The starting design is a nanobody directed against a bacterial DUF4258 domain-containing protein. No experiment lies behind what follows: both the structures and the changes in binding come from computation.

Target sequence: MAVRFHPHAQERMSERGATEDEVKATVQQGEQFAAKFGRTGFRRNFALDGEWRGRHYKTKQVEAYAAQEGTDWLVITVITRFF

Starting nanobody, numbered sequentially rather than by an antibody scheme: QVQLVESGGGLVQAGGSLRLSCAASGRTSSIDEVGWFRQAPGKEREIVGAINIKIGIKYYADSVRGRVTISRDYAQNTVYLQMNSLKPEDTAVYYCAADDDDFEDYTAEFYGDLYWGQGTQVTVSS

Here is the predicted structure of the unmutated complex.
């Protein structure tokens, strides 16, 4: 199982503070759920205990939305939440 | 506001083919994704396939994979569903739906905010 990134997802990762390692871990080890238009979502929490844009948070949640390519995944966008 | 009109439905023998069209009008430049759905009598509406018209990524449900192709015509603001090797189990009302929200979250709970067409009947006889 390979995890590939669409250029659109790479832009969102930079904008939203998600690293490639975090997104790969989310797809490989995260909670899988059905997303709209037949996409697949993956969600995983990461211990942060640090700052994002000047505020302290304990947790970063990463959501990755992907299109299935056989046994592989093409990540098309990501969302992050901090709490 | 976006209006969607499906066409191309009808009666076809098993093994036959149909091409459905989803013509969009109104503020179509805001549309990001178009999906095809179907609902058979007594069943819930289910996705058949989709295309993200901005980035070109497609999806096909397992039940139709290998038998359908989604394509688009930018000049006519139309998305097509080509269906081949049709089976009686494909009998349903087929709907297209569009998401014009610049919201990139794909959670399934948000299907209620889509623009929906009125549907076109496809009937596959044995």

The nanobody gathers around a target loop containing Phe37. Its Glu33, Ile47, Ala50, Asp99, Leu114 and its own Phe37 all meet that ring. Nanobody Glu33, Asp99 and Glu104 form salt bridges with the target's Arg39, Lys36 and helical Arg12 and Arg16, respectively. Each design modifies the best sequence so far, called the parent sequence, and is compared with it.

The first design places threonine at Tyr59 in CDR2, which packs on target Gly38, and proline at Phe110 in CDR3, which grazes target Lys36. The pair is predicted to improve binding and enters the parent sequence. Thr59 hydrogen-bonds to the target's Arg39 and packs against Arg39 and Ala67, while Pro110 makes only glancing contact. The new hydrogen bond may contribute, but neither substitution can be credited alone.

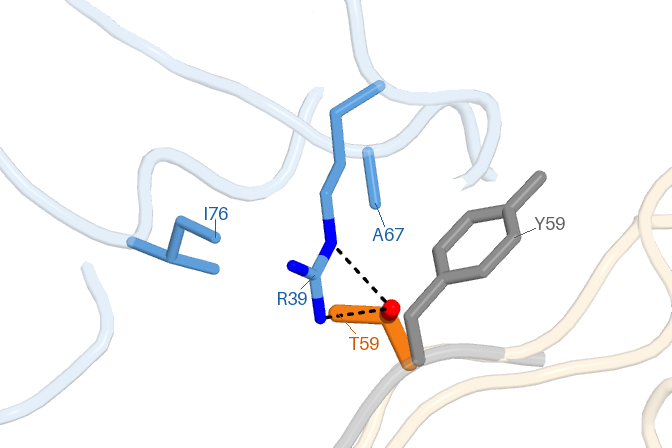
Threonine (orange) in place of Tyr59 (gray, overlaid), with target Arg39, Ala67 and Ile76 in blue. The close-ups each come from a single predicted structure, whose polar contacts are dashed; the discussion ignores those that don't recur across predictions.

The next design has tryptophan in place of Tyr106 and isoleucine in place of Leu114, CDR3 residues that rest on target Tyr65 and Phe37, respectively. Affinity is expected to fall. Trp106 spreads across the target's Ala35, Lys36 and Tyr65, but Ile114 finds no steady partner. Either the larger ring or the lost packing could be responsible.

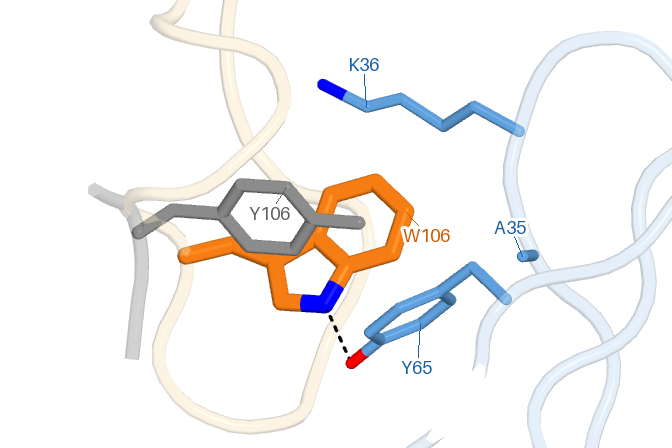
Tryptophan in place of Tyr106, with target Ala35, Lys36 and Tyr65.

Ala50 in CDR2 and Leu114 both pack on target Phe37. Substituting leucine and tryptophan, respectively, is predicted to be severely damaging. The complex cannot be modelled with confidence, so the new contacts are unknown. Two larger side chains may leave too little room for the target's ring.

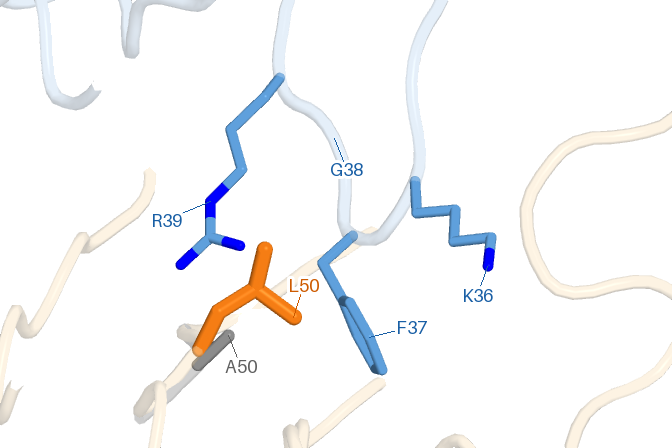
Leucine in place of Ala50, laid onto the parent's pose, with target Lys36, Phe37, Gly38 and Arg39.

Valine is then tried in place of Phe103, a CDR3 residue lying against target Ile76 and Thr77. This is predicted to impair binding. Val103 keeps no consistent contact, probably because it is too short to reach the strand that the phenyl ring covers.

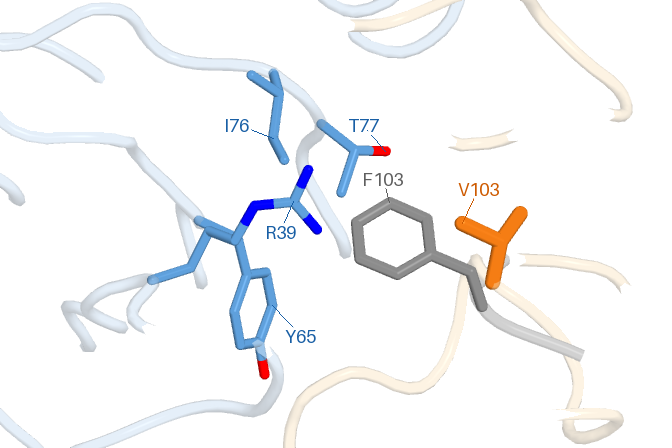
Valine in place of Phe103, with target Arg39, Tyr65, Ile76 and Thr77.

Another design puts alanine in place of Thr59, the partner of target Arg39, and asparagine in place of Asp99, the CDR3 partner of target Lys36. Together they are expected to reduce affinity sharply. Ala59 only brushes the target, and Asn99 still packs on target Phe37 but loses the salt bridge. Removing a hydroxyl and a charge plausibly weakens the hold on both sides of the loop, though their shares cannot be separated.

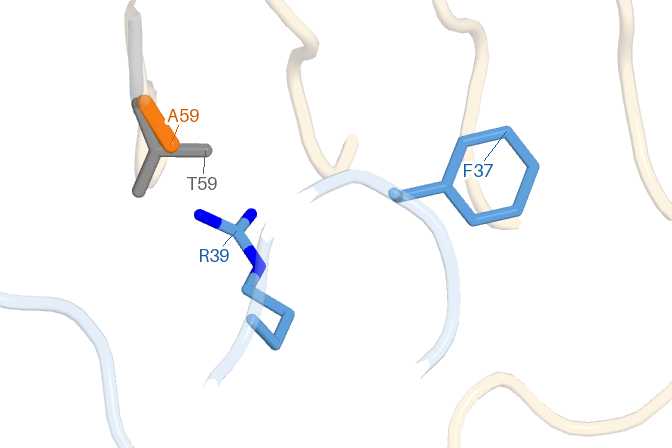
Alanine in place of Thr59, overlaid, with target Phe37 and Arg39.

Glu104 in CDR3 forms salt bridges with target Arg12 and Arg16 and hydrogen bonds with target His8 and Thr77. Arginine in its place is predicted to be harmful. Arg104 has no lasting contact, as might be expected of a positive charge brought toward a positive helix.

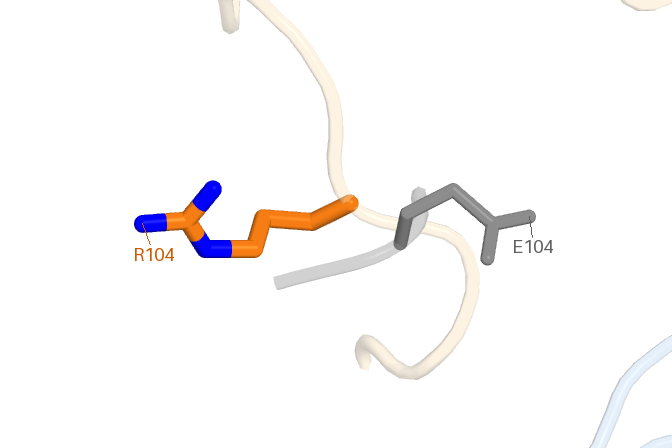
Arginine in place of Glu104, overlaid, with no target residue close enough to draw.

Elsewhere in CDR3, glycine replaces Thr107, which has no steady contact, and aspartate replaces Tyr111, which now only skims target Lys36. The substitutions are predicted to be tolerated, with no clear gain, and the parent sequence stands. Gly107 stays clear of the target, while Asp111 hydrogen-bonds to the backbone of target Phe37. Both original side chains seem peripheral.

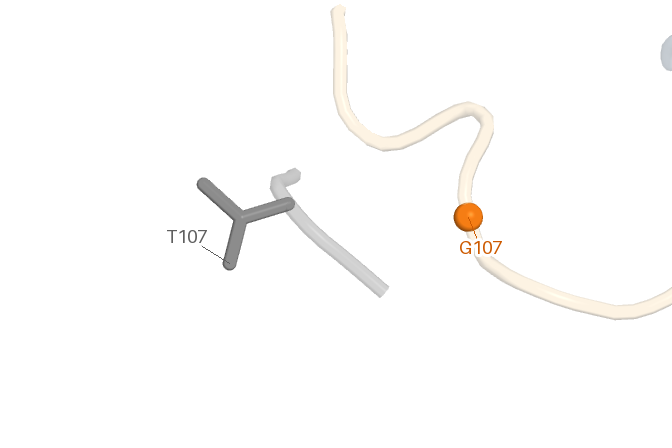
Glycine in place of Thr107, overlaid, with no target residue near enough to show.

Ile57 in CDR2 packs on target His6, His8 and Ile76. Asparagine in its place, combined with tryptophan in place of Phe103 beside target Ile76 and Thr77, is predicted to impair binding greatly. Trp103 retains that packing and adds target His8, but Asn57 makes only faint contact, and nanobody Thr59 loses its hydrogen bond. A polar amide may fill this site poorly, although the tryptophan could also be at fault.

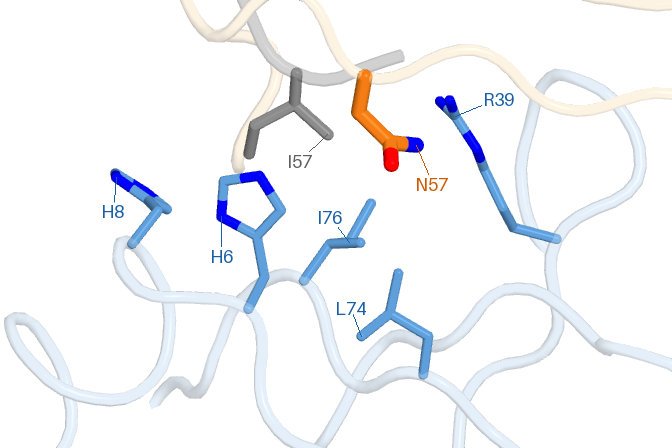
Asparagine in place of Ile57, with target His6, His8, Arg39, Leu74 and Ile76.

Methionine is next placed at Ile55, which leans from CDR2 onto target His8. The change is predicted to be harmless but brings no clear benefit, so it is not kept. Met55 packs on the same histidine, suggesting that either hydrophobic shape serves.

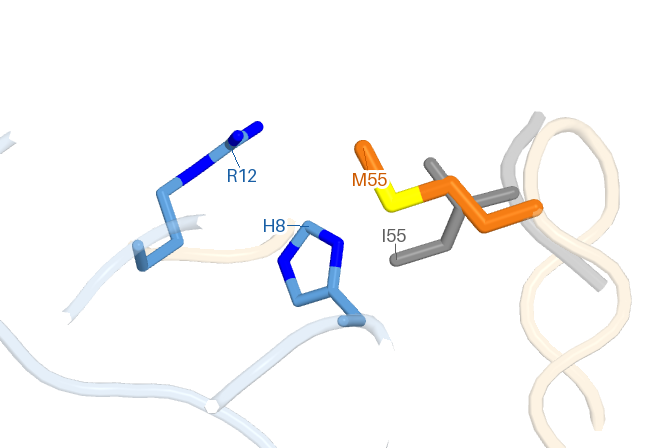
Methionine in place of Ile55, with target His8 and Arg12.

Isoleucine in place of Thr59 alters the residue that hydrogen-bonds to target Arg39 and packs on Ala67. A large loss of affinity is expected. Ile59 keeps the alanine contact but no longer engages the arginine. Both side chains branch at the beta carbon, so the missing hydroxyl or the added bulk is the likely cause.

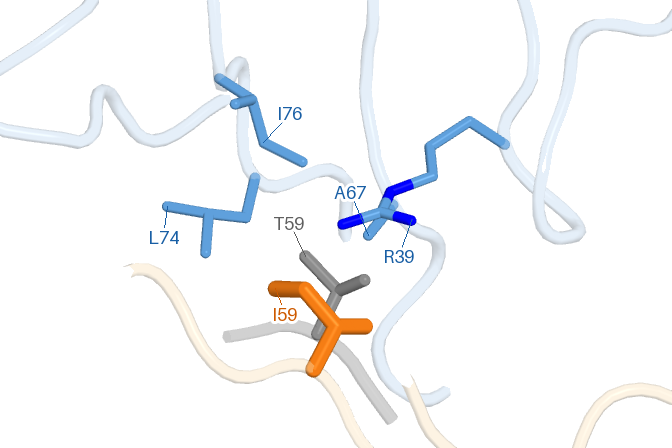
Isoleucine in place of Thr59, with target Arg39, Ala67, Leu74 and Ile76.

Glutamate is also tried in place of Thr59, beside the same target arginine and alanine. It is predicted to be very harmful. Glu59 does form a salt bridge with target Arg39 and a hydrogen bond to the backbone of target Gln68. However, the nanobody's Ile57, Asp62 and Arg65 lose their contacts with target His8, Gly70 and Glu69, respectively. The longer side chain may gain its bonds by shifting the surrounding interface.

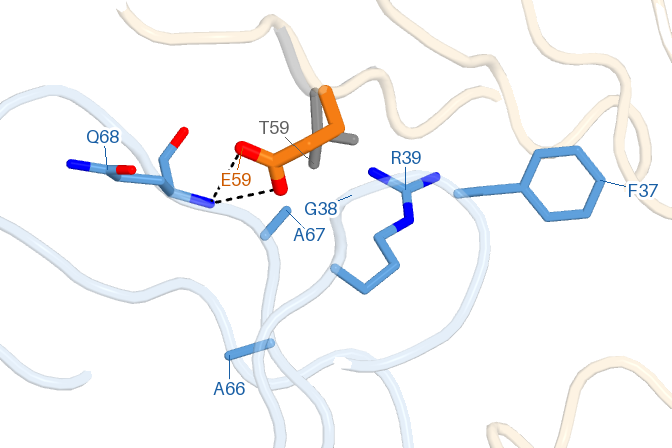
Glutamate in place of Thr59, overlaid, with target Phe37, Gly38, Arg39, Ala66, Ala67 and Gln68.

A further design carries methionine in place of Phe103, which covers target Ile76 and Thr77, and phenylalanine in place of Leu114, which touches target Phe37. The combination is expected to reduce affinity. Phe114 preserves its contact, whereas Met103 does not settle on the target. This echoes the valine result and points tentatively to position 103.

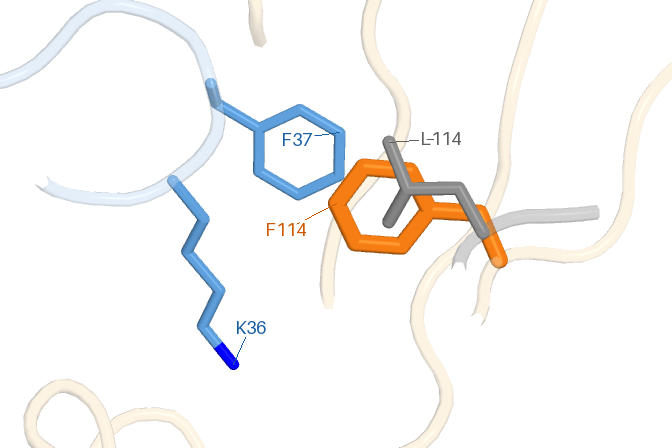
Phenylalanine in place of Leu114, with target Lys36 and Phe37.

Tyrosine in place of Phe103 and histidine in place of Glu104 together alter the CDR3 segment that meets target Ile76, Thr77 and the helical arginines. The predicted damage to binding is severe. Neither new residue holds a steady contact. Losing the negative charge is a plausible cause, and an aromatic ring at 103 does not by itself keep the segment in place.

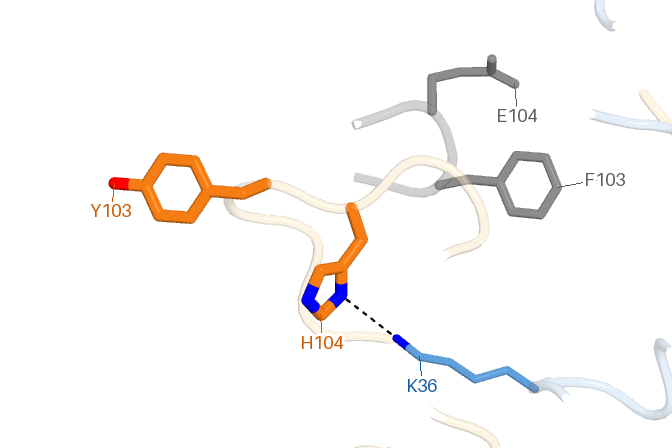
Histidine in place of Glu104 and tyrosine in place of Phe103, overlaid, with target Lys36.

Leucine then replaces Ile57, which touches target His6, His8 and Ile76, while proline replaces Leu114 next to target Phe37. This design is predicted to impair binding. Pro114 still meets the ring, but Leu57 keeps only target Ile76. Isoleucine's branching may suit the histidines better, though proline's constraint on the backbone could matter too.

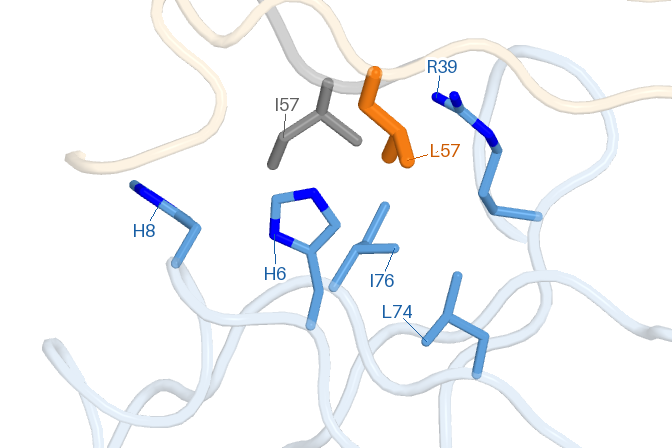
Leucine in place of Ile57, with target His6, His8, Arg39, Leu74 and Ile76.

Nanobody Pro110 lightly touches the target strand from Ala34 to Lys36, and Leu114 packs on target Phe37. With threonine and valine in their respective places, affinity is expected to drop steeply. Thr110 grazes only the lysine and Val114 loses steady contact, while other CDR3 residues gain contacts. These changes do not readily explain so large an effect; proline may help shape the loop.

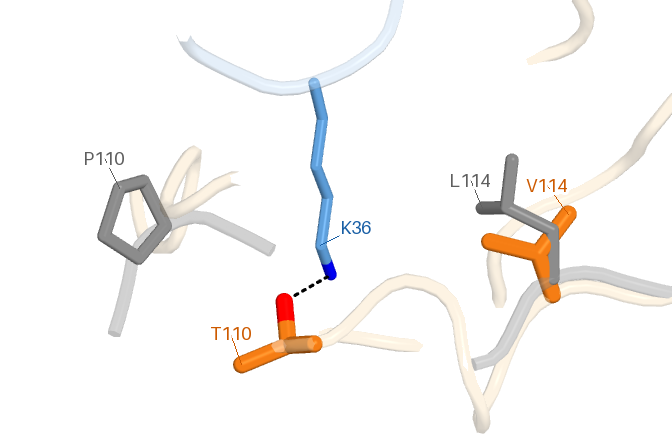
Threonine in place of Pro110 and valine in place of Leu114, overlaid, with target Lys36.

Phenylalanine in place of Ile57, beside the target's histidines and Ile76, is paired with glutamate in place of Tyr106, beside target Tyr65. The pair is predicted to be harmful. Glu106 gains a salt bridge to target Arg39 and a hydrogen bond to the backbone of Lys36. Yet Phe57 misses target His8, and nanobody Thr59 loses its bond to Arg39, so the losses may outweigh the gains.

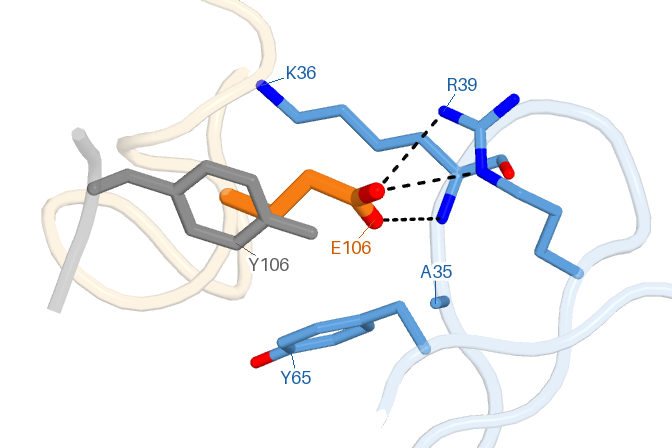
Glutamate in place of Tyr106, overlaid, with target Ala35, Lys36, Arg39 and Tyr65.

Phenylalanine in place of Tyr106 removes just the hydroxyl from the ring resting on target Tyr65. Binding is predicted to be strongly impaired. Phe106 packs on target Ala35 and Tyr65, but the nanobody's Thr59 and Asp62 lose their hydrogen bonds and its Arg65 leaves target Glu69. A polar group seems useful here, although the contacts do not show why the effect spreads so far.

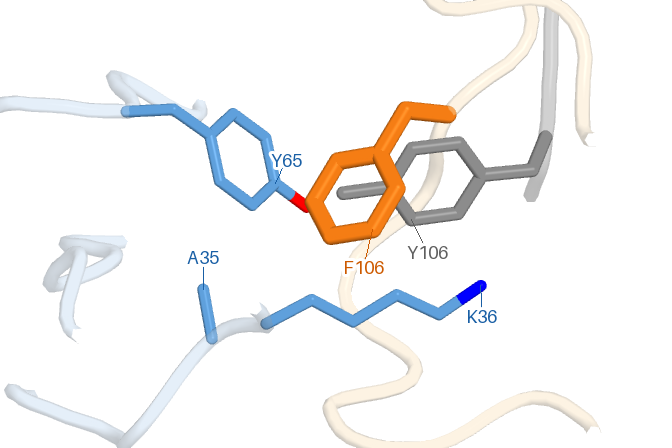
Phenylalanine in place of Tyr106, with target Ala35, Lys36 and Tyr65.

Glutamine is likewise tried in place of Tyr106, against target Tyr65. It is expected to enhance affinity and joins the parent sequence. Gln106 keeps that packing, hydrogen-bonds to target Arg39, and both packs on and pairs backbones with target Lys36. Nanobody Glu33 gains a salt bridge to that lysine, while Leu114 leaves target Phe37. A slender, polar side chain probably lets CDR3 settle closer to the strand.

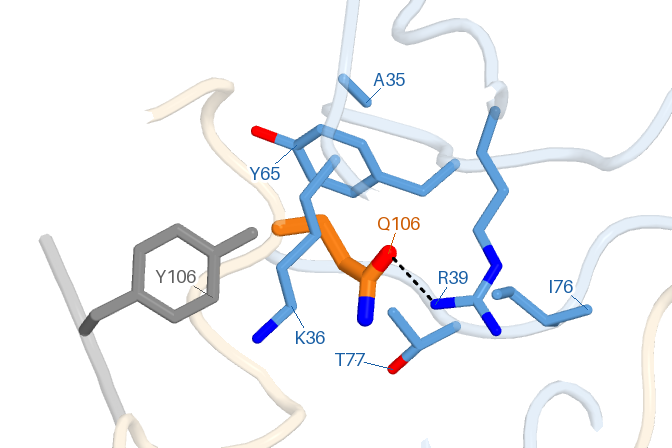
Glutamine in place of Tyr106, overlaid, with target Ala35, Lys36, Arg39, Tyr65, Ile76 and Thr77.

The best design overall therefore carries Thr59, Pro110 and Gln106. Its interface is modelled with confidence, and it is predicted to bind far better than the starting nanobody.

Final sequence: QVQLVESGGGLVQAGGSLRLSCAASGRTSSIDEVGWFRQAPGKEREIVGAINIKIGIKTYADSVRGRVTISRDYAQNTVYLQMNSLKPEDTAVYYCAADDDDFEDQTAEPYGDLYWGQGTQVTVSS

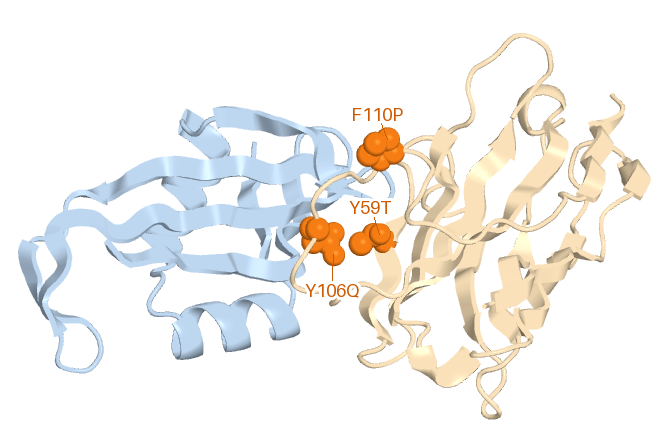
The final complex, with the target pale blue, the nanobody pale orange and the substituted side chains as orange spheres.

For this target, the predictions favor a binder that encloses the target's Phe37 and answers the nearby positive charges. In the nanobody, Phe37, Ile47 and the small Ala50 line the pocket for that ring. Its Glu33 and Asp99 meet target Lys36, with Glu33 also reaching Arg39, and Glu104 meets target Arg12 and Arg16. Around target Arg39, the preferred partners are neutral hydrogen-bonding residues, a short threonine at nanobody position 59 and a glutamine at 106. Ile57 and Phe103 supply hydrophobic packing over target His8 and Ile76. Proline is worth keeping at 110, though it is never tested alone, while positions 55, 107 and 111 appear more permissive.

The predictions argue against crowding the pocket, removing the negative charge at nanobody position 104, shrinking 103, or using a purely hydrophobic side chain at 59 or 106. They also discourage adding a salt bridge at the expense of the contacts around it.